A nanobody against archaemetzincin

Archaemetzincin is a zinc metalloprotease, here from the archaeon Methanopyrus. The binder is a nanobody of 113 residues, and both chains are numbered sequentially rather than by an antibody scheme.

Target: MKLCLVAFDGRIPMLSSIVDRFEEHVSEYLGEVKVKKKRAKLPEHAYSKVRGQYLARALLDTLRGMKGEYDRVLGLTSEDLYAPGLNFVFGQARCPGREAVVSVARLLDPDPELYLERVVKELTHELGHTFGLGHCPDRNCVMSFSSSLLEVDRKSPNFCRRCTELLQRNLKRGG

Starting nanobody: QVQLQESGGGLVQAGGSLRLSCAASGNISSFNYIGWYRQAPGKEREFVAAILRDGDISYADSVKGRFTISRDNAKNTVYLQMNSLKPEDTAVYYCASEGRKYWGQGTQVTVSS

Modelled complex:
Amino acid sequence: MKLCLVAFDGRIPMLSSIVDRFEEHVSEYLGEVKVKKKRAKLPEHAYSKVRGQYLARALLDTLRGMKGEYDRVLGLTSEDLYAPGLNFVFGQARCPGREAVVSVARLLDPDPELYLERVVKELTHELGHTFGLGHCPDRNCVMSFSSSLLEVDRKSPNFCRRCTELLQRNLKRGG
Amino acid sequence: QVQLQESGGGLVQAGGSLRLSCAASGNISSFNYIGWYRQAPGKEREFVAAILRDGDISYADSVKGRFTISRDNAKNTVYLQMNSLKPEDTAVYYCASEGRKYWGQGTQVTVSS
Repeated sequence: MKLCLVAFDGRIPMLSSIVDRFEEHVSEYLGEVKVKKKRAKLPEHAYSKVRGQYLARALLDTLRGMKGEYDRVLGLTSEDLYAPGLNFVFGQARCPGREAVVSVARLLDPDPELYLERVVKELTHELGHTFGLGHCPDRNCVMSFSSSLLEVDRKSPNFCRRCTELLQRNLKRGG
Repeated sequence: QVQLQESGGGLVQAGGSLRLSCAASGNISSFNYIGWYRQAPGKEREFVAAILRDGDISYADSVKGRFTISRDNAKNTVYLQMNSLKPEDTAVYYCASEGRKYWGQGTQVTVSS
């Protein structure tokens, strides 16, 4: 499994720790994982001055244009994101698809371990969408829908048994 | 299996200093995370300071500028230098590692006015 992690800016706290913990975590489900780090520019046209936010889909479109033979491309940004009809999103992904993006803007905490846990959960959640997983009704599953930090903090970083079985089935179908 | 042991607590007057030590079993250079937490009577445990494997350091706002975390890989020890102590710093101080999975027994710090 070849993953590309793309930093959209240089202000993402503890990026190396995020990458290492995410790689270790998802290798439990995906088998051998190779992560390559790259950078990309934020799409200037997608910034809403009124909101102070970037449109999440525009970041996904930027990642689609990235060259290379990657099974998945995951973007990280320190900028806040929105989607139409929502005040903000923690992330967005193609479902199924190749691209996902996560914003750390609303995940920050003075305790670095809590911050890292949050980011790994959101990256794992969006990665699950790229394999075609929807939201899970099990609130402890990483695929459960979260609209607040409280909900992010309450869920496990792990796929539940059902979501693990779906993930493994979708991996056998070639993704 | 990780064992952590804190030392260096005690009674000190406000404005004074203490240095806490957290001795670890095993090689601390391989730990992803070592942090200090504290718990005052009747309060929840709160984050104080942390050092990550790559050397990144974080502090709670209440201790910034007064406390300094450091490590000595040769001694397998992490230190918390606490300066300009206030009565509000009175608590049991704990070190934790590996995603807050392993905890020491704690060391009491008492700051008298």

The site spans two helices and their adjoining loops. One helix carries Ser16, Ser17, Asp20 and Arg21, with Met14 in a loop nearby. The other carries Pro112, Glu113, Leu116 and Glu117, preceded by loop residues Pro110 and Asp111.

All structures and effects on binding are computed, not measured. Each mutant carries one swap and is compared with the template, the best design so far, which at first is the starting nanobody.

1. If the binder is edited by R100F, it is predicted to bind less strongly. Arg100, in CDR3, forms salt bridges with the target's Asp111 and Glu117 and rests against Glu113. Phenylalanine offers these carboxylates no complementary charge, which probably explains why the mutant cannot be placed reliably.

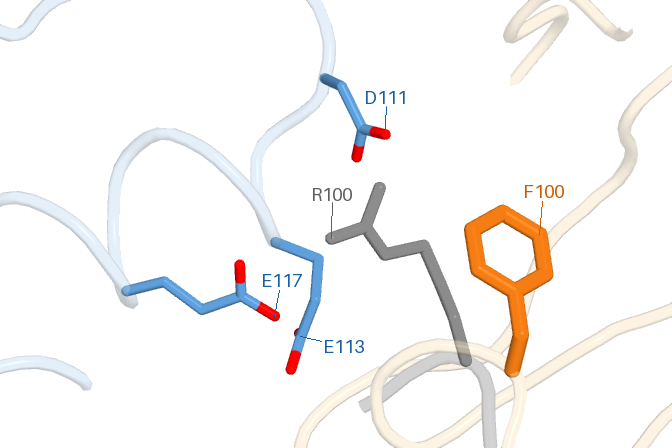
R100F overlaid on the earlier pose near Asp111, Glu113 and Glu117, with the old side chain gray, the new one orange and target residues blue. These views use one predicted model apiece and draw its polar contacts as dashes; the text goes by what most predictions agree on, which may be fewer bonds.

2. The Y33K mutant is expected to lose affinity. Tyr33, in CDR1, hydrogen-bonds to the target's Asp111 and lies against Pro112 and Glu113. Lysine might seem suited to such acidic surroundings, but its binding mode is uncertain. A flexible, charged chain may be a poor substitute for a ring covering proline.

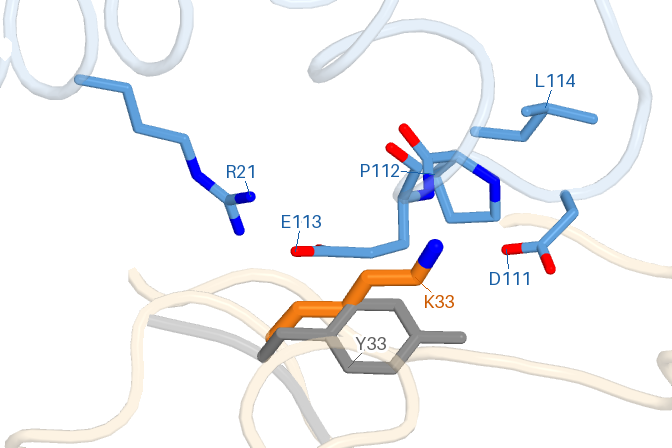
Y33K overlaid on the earlier pose near Arg21, Asp111, Pro112, Glu113 and Leu114.

3. The G99N mutant should, by prediction, bind less tightly than the template. Gly99, in CDR3, hydrogen-bonds through its backbone to the target's Glu113. With asparagine no dependable pose emerges, and the contacts do not reveal why.

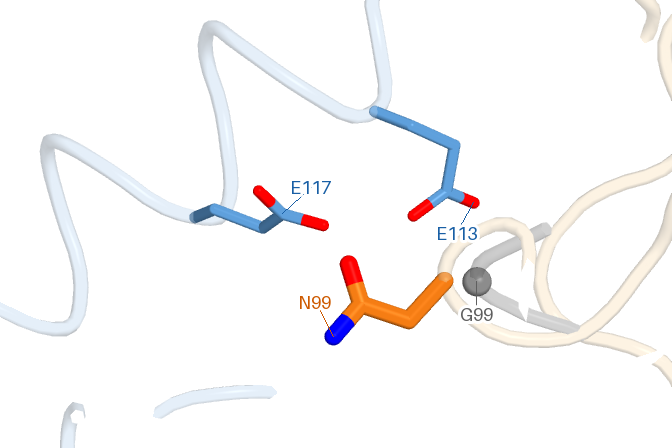
G99N beside Glu113 and Glu117.

4. Carrying G99S, the binder is about unchanged in predicted binding. Serine preserves the backbone bond to the target's Glu113 and adds a hydrogen bond and packing with the same residue. The extra contacts bring no clear benefit, and the template keeps glycine.

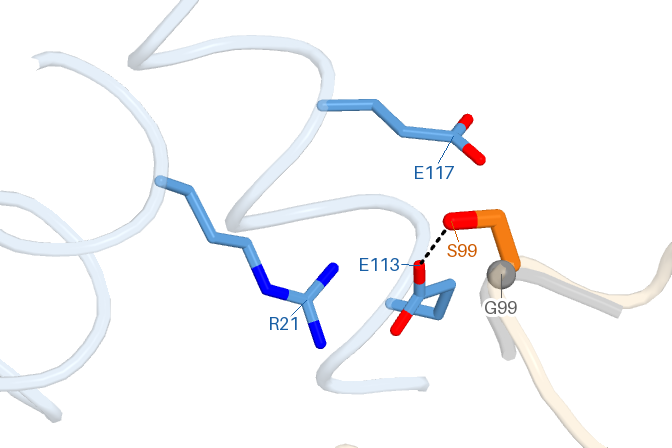
G99S with Arg21, Glu113 and Glu117.

5. With R100Y, the binder is expected to bind less strongly. Tyrosine can donate a hydrogen bond but cannot replace arginine's salt bridges to the target's Asp111 and Glu117, and its pose is unreliable. The decline with both aromatic residues suggests that positive charge matters here.

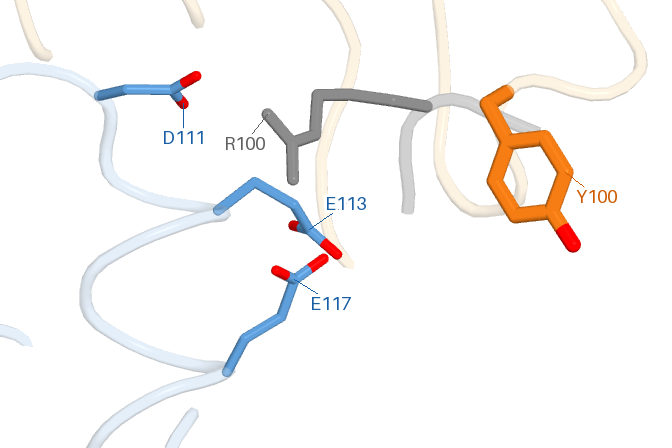
R100Y overlaid on the earlier pose near Asp111, Glu113 and Glu117.

6. The Y33E mutant is predicted to lose affinity, and its placement is doubtful. Glutamate removes the ring from the target's Pro112 and would bring negative charge near Asp111 and Glu113. Since lysine also fares worse, the loss of tyrosine itself is the likelier common cause.

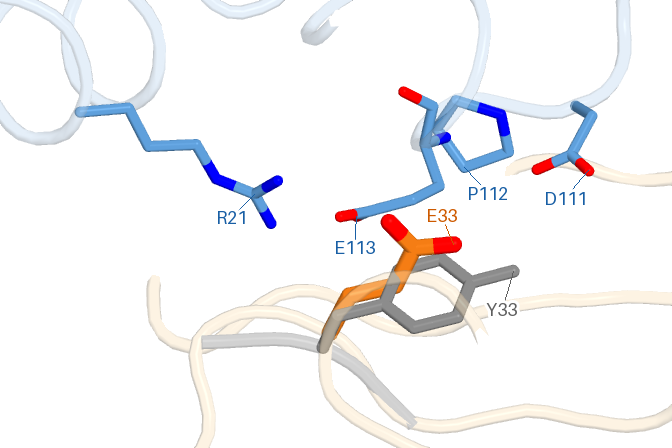
Y33E overlaid on the earlier pose near Arg21, Asp111, Pro112 and Glu113.

7. The S58T mutant should bind far more tightly than the template, according to the model. Ser58, in CDR2, rests against the target's Pro112, whereas threonine lies against Pro110 and hydrogen-bonds to its backbone. The added methyl group may help orient the hydroxyl.

Other contacts shift too. The binder's Tyr33 transfers its hydrogen bond from Asp111 to Glu113, while its Asn32 and Glu98 meet the target's Ser17 and Arg21, respectively. The gain may therefore reflect better seating overall. This mutant becomes the template.

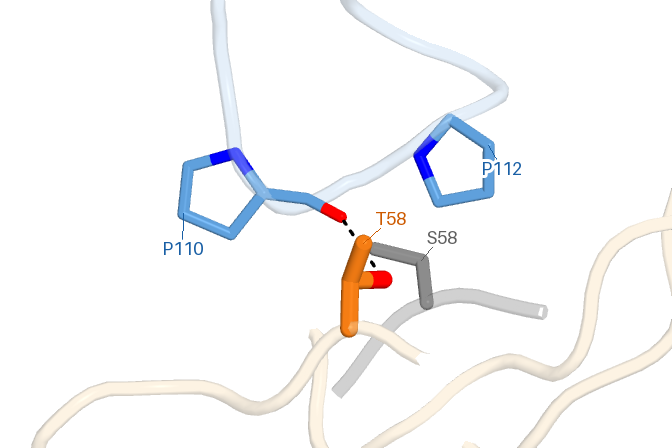
S58T with Pro110 and Pro112.

8. Carrying R53K, the binder is essentially unchanged in computed binding. Arg53, in CDR2, only grazes the target's Asp20, and lysine makes no lasting contact. The binder's Glu98 also loses its packing and salt bridge with the target's Arg21, at no evident cost. Arg53 stays.

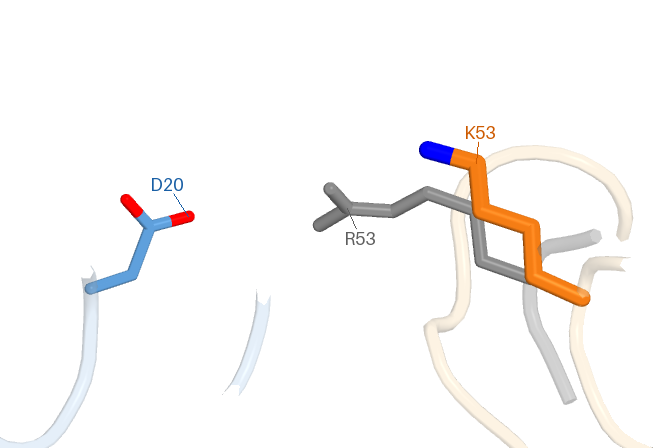
R53K near Asp20.

9. If edited by E98S, the binder is predicted to bind more strongly. Glu98, in CDR3, forms a salt bridge with the target's Arg21 and lies against it and Leu116, while serine merely brushes Glu113. The lost contacts do not explain a gain, though removing negative charge near Glu113 may help. The swap joins S58T in the template.

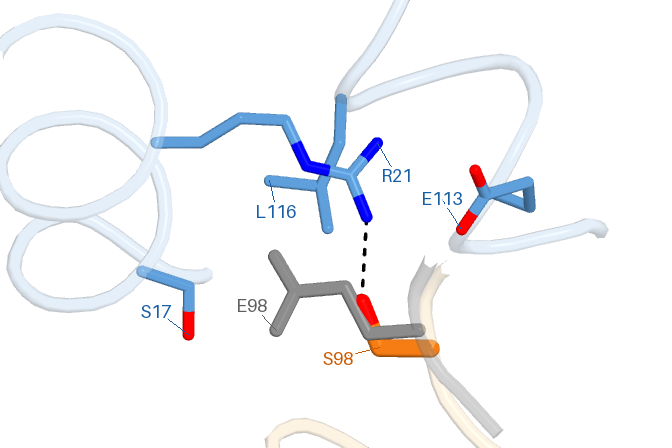
E98S with Ser17, Arg21, Glu113 and Leu116.

10. The L52G mutant is expected to lose affinity. Leu52, in CDR2, sits against the target's Met14 and Pro112, but glycine retains only faint contact with Met14. Elsewhere, the binder's Asp54 gains a hydrogen bond to Ser16, its Tyr33 reaches Leu116, and its Asn32 now bonds to Ser17 through the backbone. These adjustments apparently cannot repay the lost hydrophobic packing.

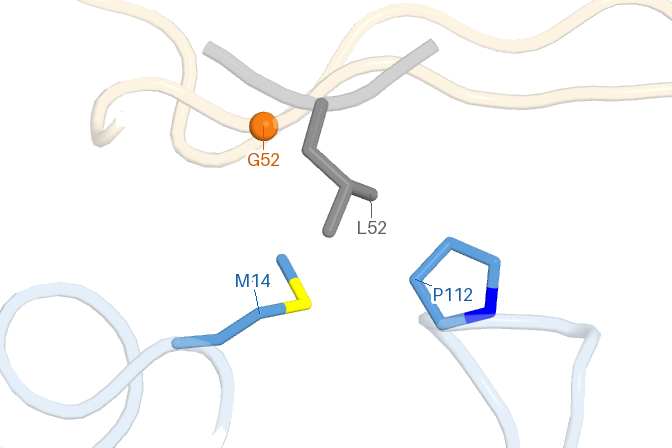
L52G with Met14 and Pro112.

11. The N32D mutant should, in the model, bind more tightly than the template. Asn32, in CDR1, touches and hydrogen-bonds to the target's Ser17. Aspartate, nearly identical in shape, keeps these interactions, reaches Leu116 and forms a salt bridge with Arg21. The charge pairing is chemically favorable, although the contacts alone cannot establish it as the cause. The template now carries N32D/S58T/E98S.

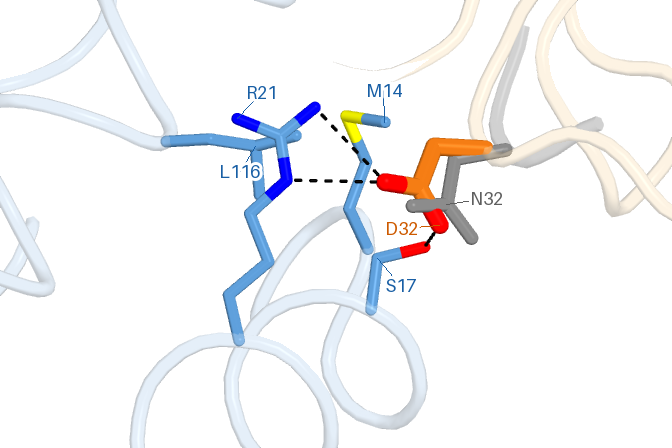
N32D with Met14, Ser17, Arg21 and Leu116.

12. Carrying Y33M, the binder is impaired in predicted binding. Methionine still lies against the target's Pro112 and Glu113 but lacks tyrosine's hydrogen bond to Glu113, and the binder's Thr58 shifts its packing from Pro110 to Pro112. Together with the charged replacements, this suggests that the position needs both a broad packing surface and a hydroxyl. Tyr33 stays.

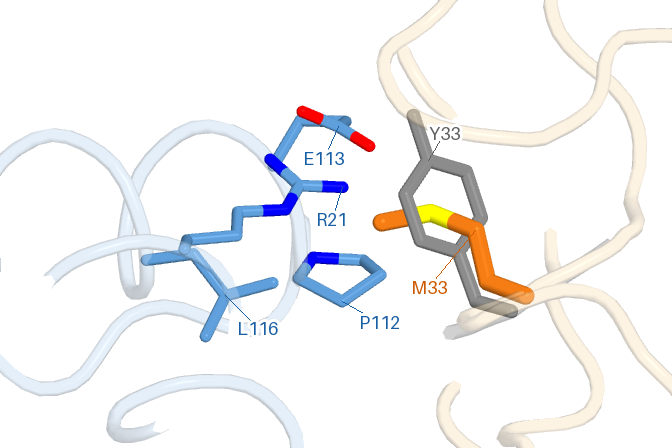
Y33M with Arg21, Pro112, Glu113 and Leu116.

13. With L52Y, the binder is expected to bind less strongly. Tyrosine touches the target's Met14 and Pro112 just as leucine does, so the contacts leave the decline unexplained. As glycine is also worse, a medium-sized aliphatic chain may simply fit best.

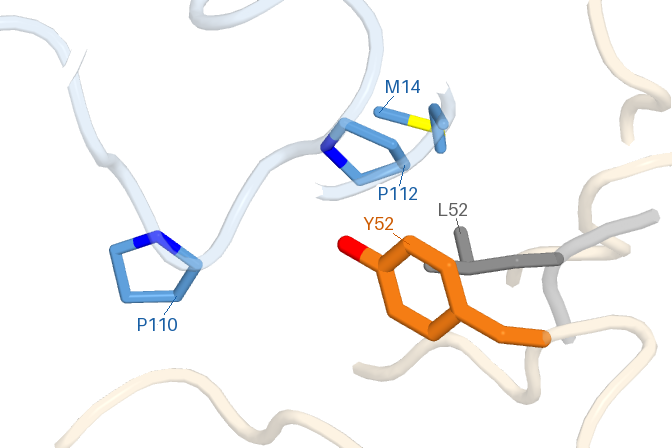
L52Y with Met14, Pro110 and Pro112.

14. The D32A mutant is predicted to keep roughly the template's affinity. Alanine gives up the hydrogen bond to the target's Ser17, the packing with Leu116 and the salt bridge to Arg21, and only skims Met14 and Ser17. The salt bridge thus seems dispensable, and aspartate's advantage over asparagine has no simple explanation in the contacts. Asp32 is retained.

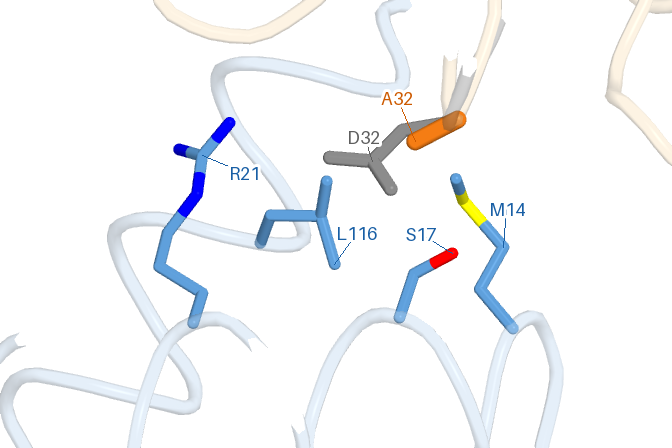
D32A with Met14, Ser17, Arg21 and Leu116.

15. The G99I mutant should, as modelled, bind about as well as the template. The backbone bond to the target's Glu113 disappears, and isoleucine makes no persistent contact. That bond therefore appears inessential, and bulk alone is unlikely to explain the result with asparagine, although that swap was made on an earlier template. Gly99 stays.

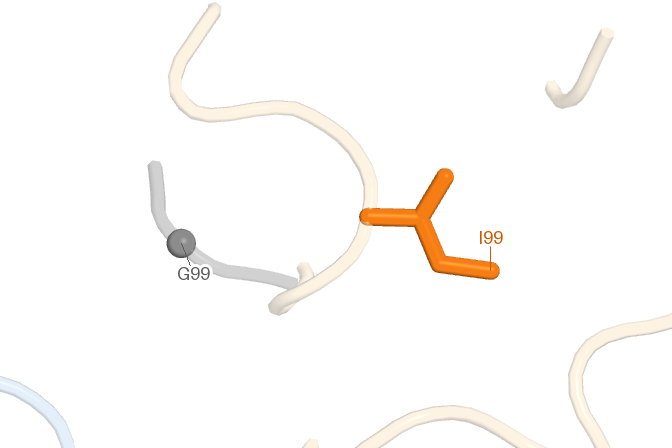
G99I, with the old binder overlaid on the new pose and no target residue near enough to be drawn.

16. Carrying T58I, the binder is impaired in computed binding. Isoleucine is branched like threonine and still lies against the target's Pro110, but it has no hydroxyl to bond to that backbone. Since serine is also inferior, the position appears to need the hydroxyl and the branch together. Thr58 is kept.

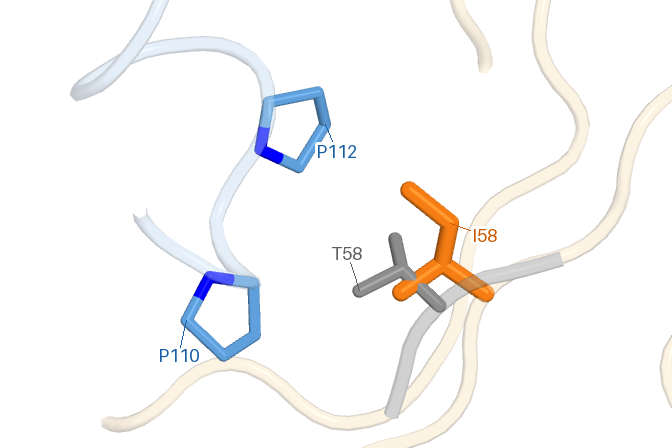
T58I with Pro110 and Pro112.

The best design is N32D/S58T/E98S. It is predicted to bind far better than the starting nanobody, and its interface is modelled with confidence.

Final nanobody: QVQLQESGGGLVQAGGSLRLSCAASGNISSFDYIGWYRQAPGKEREFVAAILRDGDITYADSVKGRFTISRDNAKNTVYLQMNSLKPEDTAVYYCASSGRKYWGQGTQVTVSS

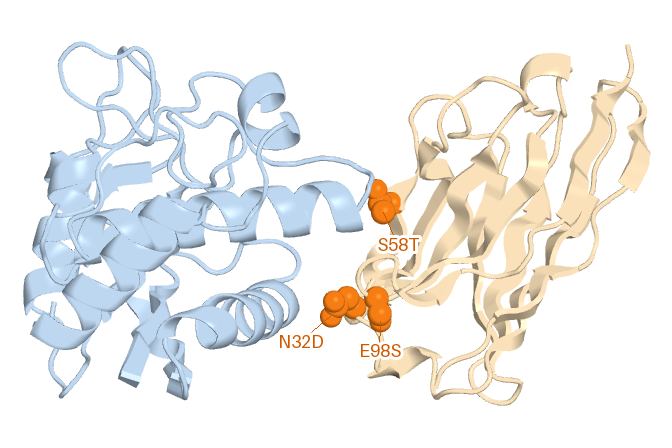
The final complex, with the target pale blue, the binder pale orange and the side chains that differ from the start as orange spheres.

The predictions favor a binder that covers the target's Pro110 to Glu113 segment and supplies polar partners around it. Threonine at binder position 58 gives the largest gain, bonding to the Pro110 backbone. Tyrosine at 33 covers Pro112 and bonds to Glu113, leucine at 52 bridges Met14 and Pro112, and arginine at 100 pairs with Glu117. The binder's Tyr37, Phe47 and Ala50 also contact this segment, but were never varied.

Toward the other helix, the predictions favor serine over glutamate at 98, and aspartate over asparagine at 32, where alanine does about as well. Position 53 accepts lysine on an earlier template, though Arg53 pairs with the target's Asp20 in the final model. Position 99 tolerates glycine, serine or isoleucine. The swaps to avoid are aromatics at 100, charged residues or methionine at 33, glycine or tyrosine at 52, isoleucine at 58 and asparagine at 99.